An arginine on a helix of dihydrofolate reductase from Nostocales offers a binder both a long side chain to pack against and a positive charge to pair with. Around it lie hydrophobic residues and polar loops, which a 63-residue minibinder covers with its second and third helices. All structures and binding effects described here are computed, and none has been measured.

Target sequence: MSLISLIAAISENRILADSTKEHIHVGIPWNIPSDVRYFQEVTWRHPVIMGRKTYSTFNTPLQNRTNIIVTRDTDYQAPGCLVFHSLQEAIDWAKMSETEEIFIAGGGQIYTEAIKFADKLYLTIVEGNFVGDIYFPEFANFGKVIKEKQLQENGFQFKFVEIERCVNEVTQPTMMG

Starting binder: MSALEEFSVKIKAAIEGGASKEEVSALYAEYYELLLKEIFGMSEEQFKAFSELLDMILEKMNQ

Predicted complex (target, then binder):
Amino acid sequence: MSLISLIAAISENRILADSTKEHIHVGIPWNIPSDVRYFQEVTWRHPVIMGRKTYSTFNTPLQNRTNIIVTRDTDYQAPGCLVFHSLQEAIDWAKMSETEEIFIAGGGQIYTEAIKFADKLYLTIVEGNFVGDIYFPEFANFGKVIKEKQLQENGFQFKFVEIERCVNEVTQPTMMG
Amino acid sequence: MSALEEFSVKIKAAIEGGASKEEVSALYAEYYELLLKEIFGMSEEQFKAFSELLDMILEKMNQ
């Protein structure tokens, strides 16, 4: 069965965004070009599920991916995207056609709902505490670090981390930010 | 010319002309917002070209 994976960039204090600021129309408090490339590479040719608010920040279908938008707005349409009215419906649909991996790309409410049944996290963790009001959920149950790469860019220190859920022998969560 | 094409020409010229890491970083920051709009819609070929360019930029910025 396909994996359900969350992909997000967060601060050490789990900030995703500041809704009162619109740096580059998404409210992200950092400027890390490699994170944008990382997102494209990881999700390439896989379904990507996101909330309507997240999609509205760029309003263009991600090329070479199945774009899936979740919204309760029954009148919402997005050319080039599939629209579902619950996260569960979106996941169920994606699982019928996807054999490897289904990505959840936010926002905060979608992450909070999805993390309960996610298999894997792809996190970009930016060093420091940032001011914001949109949070990534607690992920203490993800303790199996598969990959980790530390970088710096534009004055930001950060790492790319792949973390799997430890279902059987979780001894300590080491990736709480 | 698209924002990606304009950026590619400008930053390659700057790097080849011996620009400092501060100058390269400033140029990247100038185009960042426009690049985000373009990167999500890139073809596979455009993305590969951008990825190679980004490697050059990161090497310069991490000197």
């Amino acid at each position: 069965m396909s994996l359900i994976s969350l992909i997000a960039a967060i601060s050490e204090n789990r900030i995703l965004a500041d809704s009162t600021k619109e740096h580059i129309h998404v409210g992200i408090p950092w400027n890390i070009p490699s994170d944008v490339r990382y997102f494209q590479e990881v999700t390439w040719r896989h379904p990507v599920i996101m909330g309507r608010k997240t999609y509205s920040t760029f309003n263009t279908p991600l090329q070479n991916r199945t774009n899936i938008i979740v919204t309760r707005d029954t009148d919402y349409q997005a050319p080039g995207c599939l629209v579902f009215h619950s996260l569960q419906e979106a996941i169920d649909w994606a699982k019928m056609s996807e054999t490897e991996e289904i990505f959840i790309a936010g926002g905060g409410q979608i992450y909070t709902e999805a993390i309960k049944f996610a298999d894997k996290l792809y996190l970009t963790i930016v060093e420091g505490n940032f001011v914001g009001d949109i949070y990534f959920p607690e992920f203490a149950n993800f303790g199996k670090v598969i990959k980790e790469k530390q970088l710096q860019e534009n004055g930001f220190q950060f790492k790319f981390v792949e973390i799997e859920r430890c279902v059987n022998e979780v001894t300590q969560p080491t990736m709480m930010g | 010319m698209s924002a990606l094409e304009e950026f590619s020409v400008k930053i390659k010229a700057a790097i080849e002309g011996g620009a400092s890491k501060e100058e390269v970083s400033a140029l990247y920051a100038e185009y960042y917002e426009l690049l985000l709009k373009e990167i999500f819609g890139m073809s596979e070929e455009q993305f590969k070209a951008f990825s190679e360019l980004l490697d050059m930029i990161l090497e310069k910025m991490n000197q």

Every edit is to the binder. Each variant is built from and compared with the current lead, initially the starting binder, and its edits are kept only if it takes over that role.

## Variant 1: F40->A

Binder F40, late in helix 2, rests against target V36, F39, F58 and L62. With alanine there, predicted binding is stronger, and this variant becomes the current lead. A40 keeps the F58 contact and forms a backbone-to-backbone hydrogen bond with target Q63, while binder Y32 loses target P33. Less bulk may let the helix end settle more comfortably.

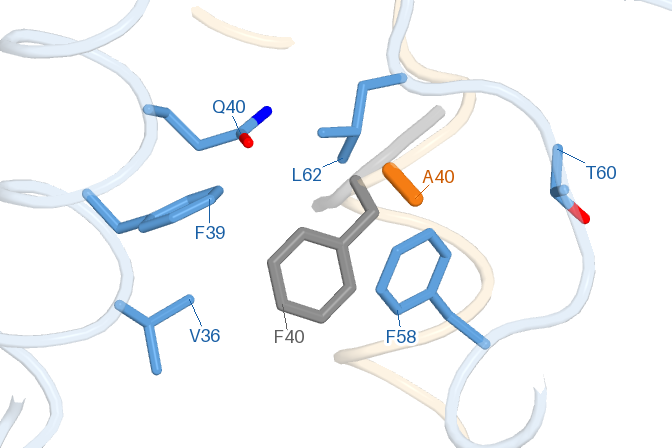
F40->A beside target V36, F39, F58 and L62, with the old side chain gray, the new one orange and target residues blue. Each close-up shows one of several predicted models, with close polar atoms joined by dashes; the text goes by what most predictions agree on, which may be fewer bonds.

## Variant 2: E33->Y + K37->I + A40->V + F47->Y

Binder E33 contacts target V26, binder K37 and A40 meet target F58, and binder F47 lies against target R37, Q40 and E41. Predicted affinity is far lower. No reliable bound arrangement emerges, and the loss cannot be assigned to any single edit.

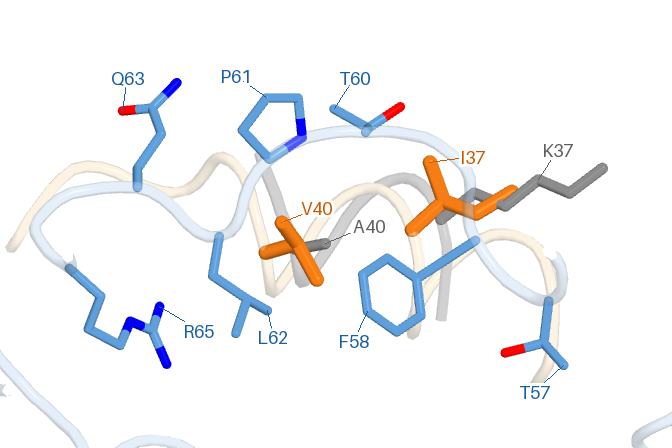
A40->V and K37->I near target F58, L62 and Q63.

## Variant 3: E33->A + L36->I + A40->F + M42->F

Binder E33, L36 and A40 contact target V26, V36 and F58, respectively, while M42 in the binder's loop grazes target Q63. The modelled interface deteriorates. A33 has no lasting partner, and I36 and F42 keep their predecessors' contacts. F40 regains broad hydrophobic packing and still bonds to the target Q63 backbone, so that bond alone probably does not explain alanine's earlier advantage.

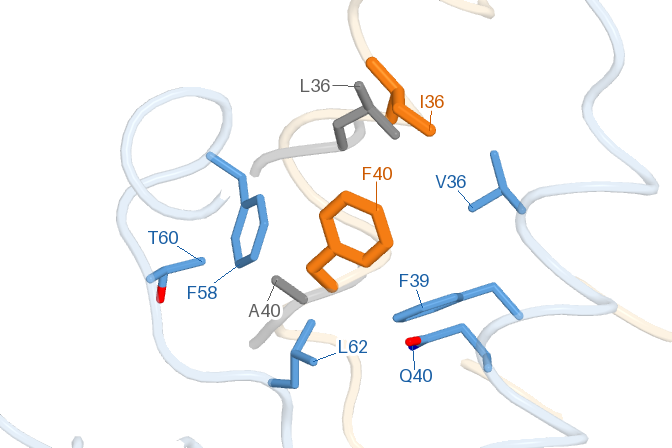
A40->F and L36->I near target V36, F39, F58 and L62.

## Variant 4: G41->S

Binder G41 ends helix 2, in light contact with target T60, P61 and Q63. Serine is predicted to impair binding. It no longer reaches target P61, and binder S25 loses a hydrogen bond to target N154. Glycine adopts backbone angles that other residues resist, which may matter at this turn.

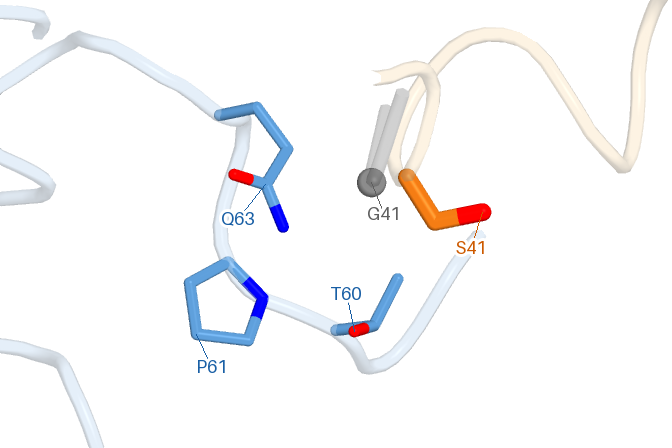
G41->S beside target T60, P61 and Q63.

## Variant 5: Y28->M + A29->L + Y32->M + E33->F

Along helix 2, binder Y28 leans on target N31 and P33, and binder E33 on target V26. Binder A29 and Y32 skim target N31, the latter also V26 and V36. Predicted binding is much weaker, and the binder cannot be placed with confidence. Reshaping so much of one face may spoil its fit.

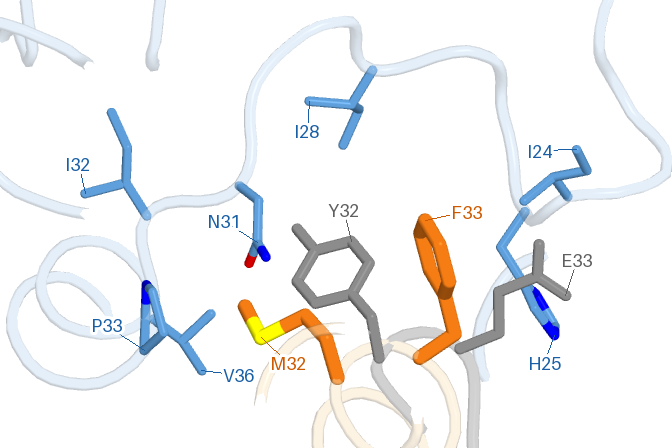
Y32->M and E33->F near target H25, N31, P33 and V36.

## Variant 6: Y32->K + E33->P + A40->F + M42->F

Binder Y32 and M42 make only glancing contacts, while binder E33 meets target V26 and binder A40 engages target F58 and Q63. The modelled interface deteriorates sharply, leaving no dependable complex. Proline cannot donate a backbone hydrogen bond and could distort helix 2, though its effect is not isolated here.

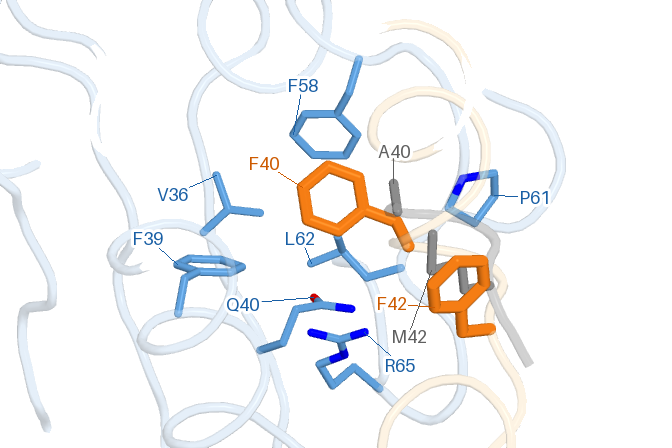
A40->F and M42->F near target F39, F58, P61 and L62.

## Variant 7: Y32->F

Binder Y32 brushes target V26, N31 and V36. Without its hydroxyl, predicted affinity is lower. F32 sits more firmly against target V36, a reasonable hydrophobic pairing, so the contacts leave the decline unexplained.

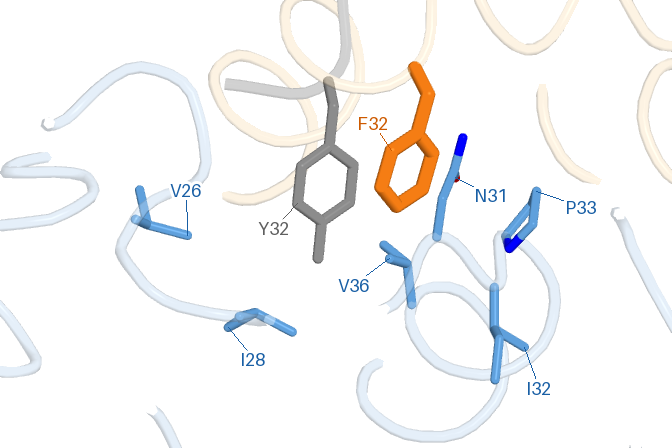
Y32->F near target V26, N31, P33 and V36.

## Variant 8: S8->G

Binder S8, in helix 1, has no persistent contact with the target. The edit is predicted to impair binding. G8 has none either, so the effect is presumably indirect, perhaps because glycine loosens a supporting helix.

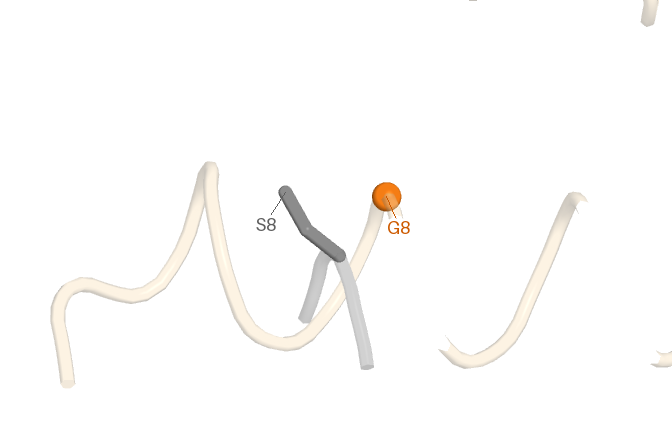
S8->G, with no target residue close enough to be drawn.

## Variant 9: L54->M

Binder L54, in helix 3, lies along target R37. Predicted binding is far weaker with methionine, and no trustworthy placement is found. Branched leucine may fit here better than a longer, more flexible chain.

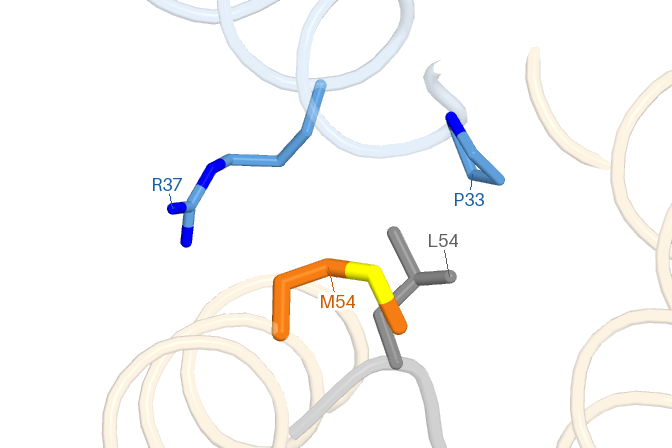
L54->M beside target P33 and R37.

## Variant 10: G41->K

Binder G41 sits at the edge of the target loop bearing T60, P61 and Q63. With lysine, the modelled interface deteriorates. K41 only grazes target Q63. Since serine also fares worse, the turn probably prefers having no side chain.

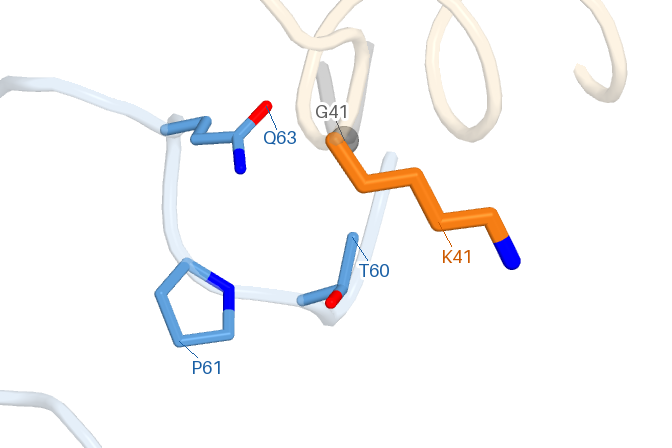
G41->K beside target T60, P61 and Q63.

## Variant 11: Y28->E + Y32->F + M42->F + S43->D

Binder Y28 contacts target N31 and P33, binder Y32 skims target V26, N31 and V36, and binder M42 and S43 brush target Q63. Predicted affinity is much higher, and the variant becomes the current lead with all four edits.

F32 now nestles against target N31, I32, P33 and V36. E28 keeps target P33 and hydrogen-bonds to target N154, despite the like charge of target E153 nearby. F42 and D43 remain peripheral, near target W44. Binder L35, A40 and F50 gain packing on target V36, L62 and R37, respectively, while binder S25 and I39 lose hydrogen bonds. Because Y32->F is unfavorable alone, any benefit from it seems to depend on the other edits, perhaps through room freed at binder position 28.

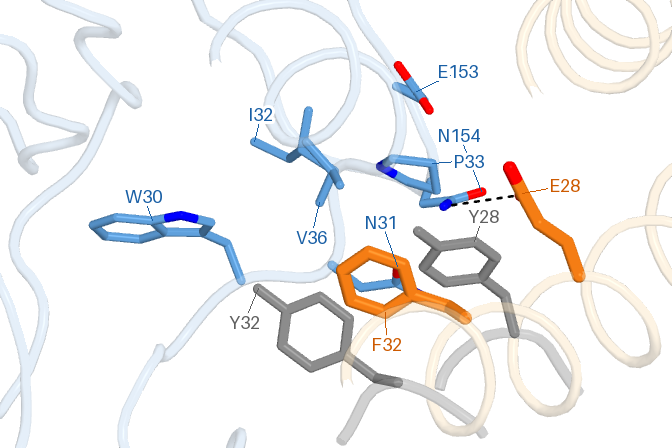
Y32->F and Y28->E near target N31, I32, P33, V36, E153 and N154.

## Variant 12: L36->R

Binder L36 rests on target H25 and hydrogen-bonds to it through the backbone. Arginine makes predicted binding weaker. R36 bonds to target H25 and N31, and binder S25 and E28 gain contacts, but binder F32, L35 and L54 lose packing on target I32, V36 and S34, respectively. The polar gains apparently do not repay that loss.

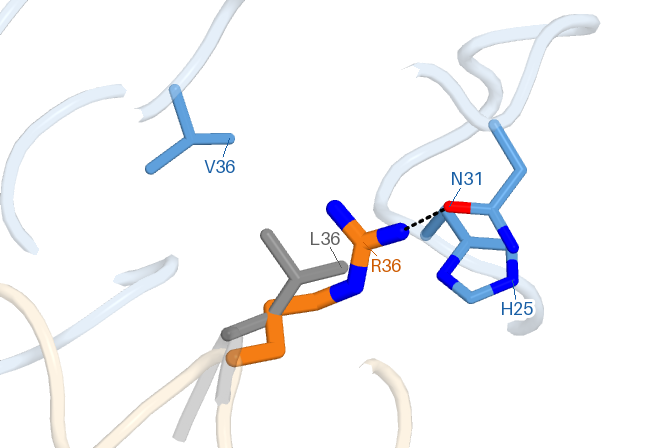
L36->R beside target H25, N31 and V36.

## Variant 13: A29->L + A40->M + D43->A + S51->Q

Binder A29 and D43 lightly touch the target, binder A40 fits against target F58, T60 and L62, and binder S51 hydrogen-bonds to target R37. The combination is predicted to impair binding severely, and the binder's position becomes uncertain. Enlarging three small residues could crowd the interface, although no one edit can be blamed.

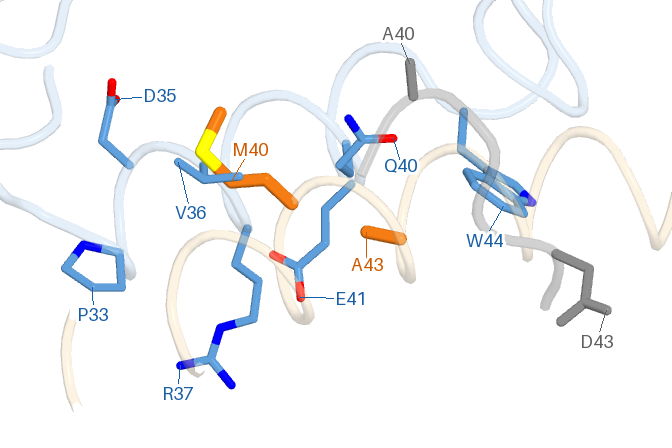
A40->M and D43->A, with the variant laid onto the earlier design's pose, shown with target V36, R37, Q40 and W44.

## Variant 14: F32->W

Binder F32 occupies the patch formed by target N31, I32, P33 and V36. Predicted affinity is lower with tryptophan. W32 keeps those partners and adds target H25, so lost contacts are not the cause; the larger ring may fit less comfortably.

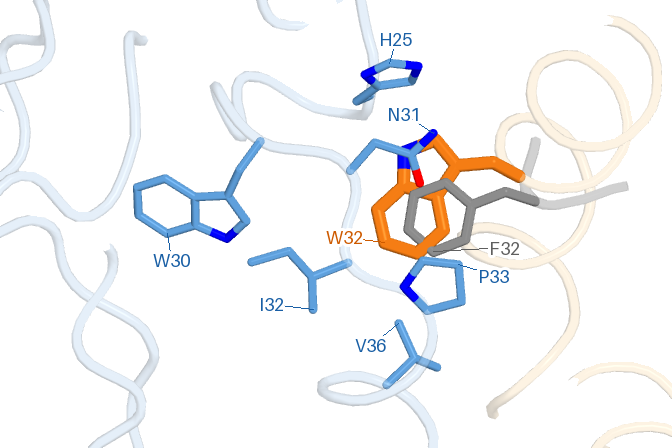
F32->W near target H25, N31, I32, P33 and V36.

## Variant 15: L54->M

In the current lead, binder L54 spans target P33, S34 and R37. The modelled interface deteriorates with methionine. M54 loses target S34, although binder S25 and E28 gain contacts with target N154 and E153. Leucine's shape thus appears preferable in both backgrounds.

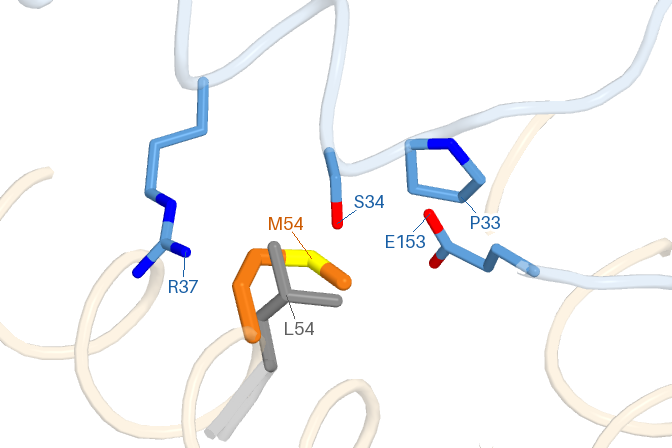
L54->M near target P33, S34, R37 and E153.

## Variant 16: F47->I

Binder F47 covers target R37, Q40 and E41. Isoleucine leaves predicted binding far weaker, with no credible docked arrangement. A flat ring probably covers these long side chains in a way that a short, branched residue cannot.

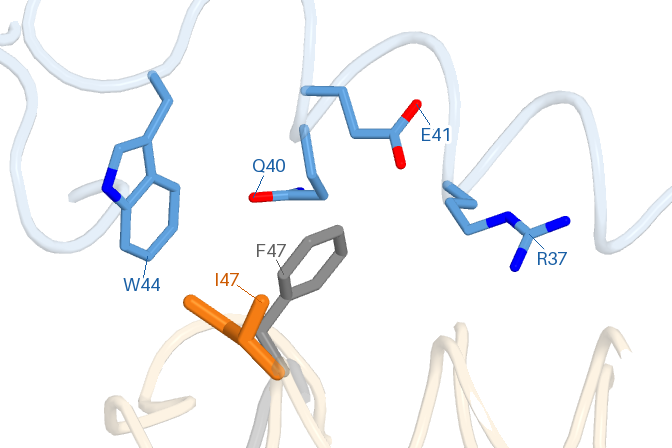
F47->I, with the variant laid onto the earlier design's pose, beside target R37, Q40, E41 and W44.

## Final design and target preferences

The best design is variant 11, carrying Y28->E + Y32->F + F40->A + M42->F + S43->D. Its interface is confidently modelled, and predicted binding is much stronger than at the start.

Final binder: MSALEEFSVKIKAAIEGGASKEEVSALEAEYFELLLKEIAGFDEEQFKAFSELLDMILEKMNQ

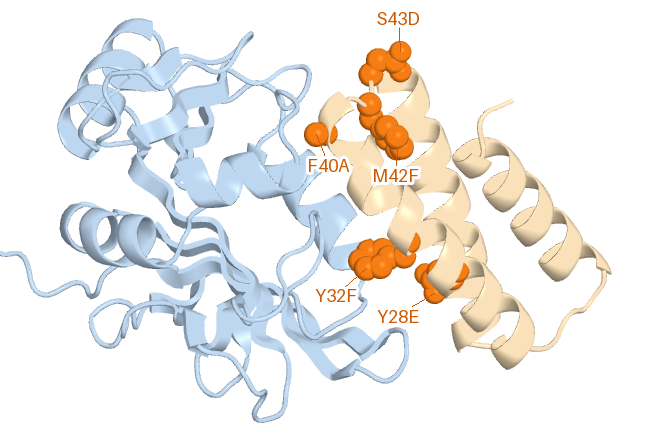
The final complex, with the target pale blue, the binder pale orange and side chains that differ from the start as orange spheres.

The predictions favor surrounding target R37 with hydrophobic binder residues F47, F50 and L54, a hydrogen bond from S51 and a salt bridge from D55. Binder E44 also pairs with target R45. Of these, only F47 and L54 are tested singly, and both outperform their replacements.

On helix 2, they favor phenylalanine at binder position 32 against target I32, P33 and V36, but only alongside E28, F42 and D43, whose separate contributions are unresolved. They also favor leucine at binder position 36 beside target H25, small alanine at 40 near target F58 and L62, and glycine at 41.

The models argue against bulk at binder position 40, side chains at 41, tryptophan at 32, arginine at 36, isoleucine at 47, methionine at 54 and glycine at 8. On this surface, additional contacts do not by themselves raise predicted affinity.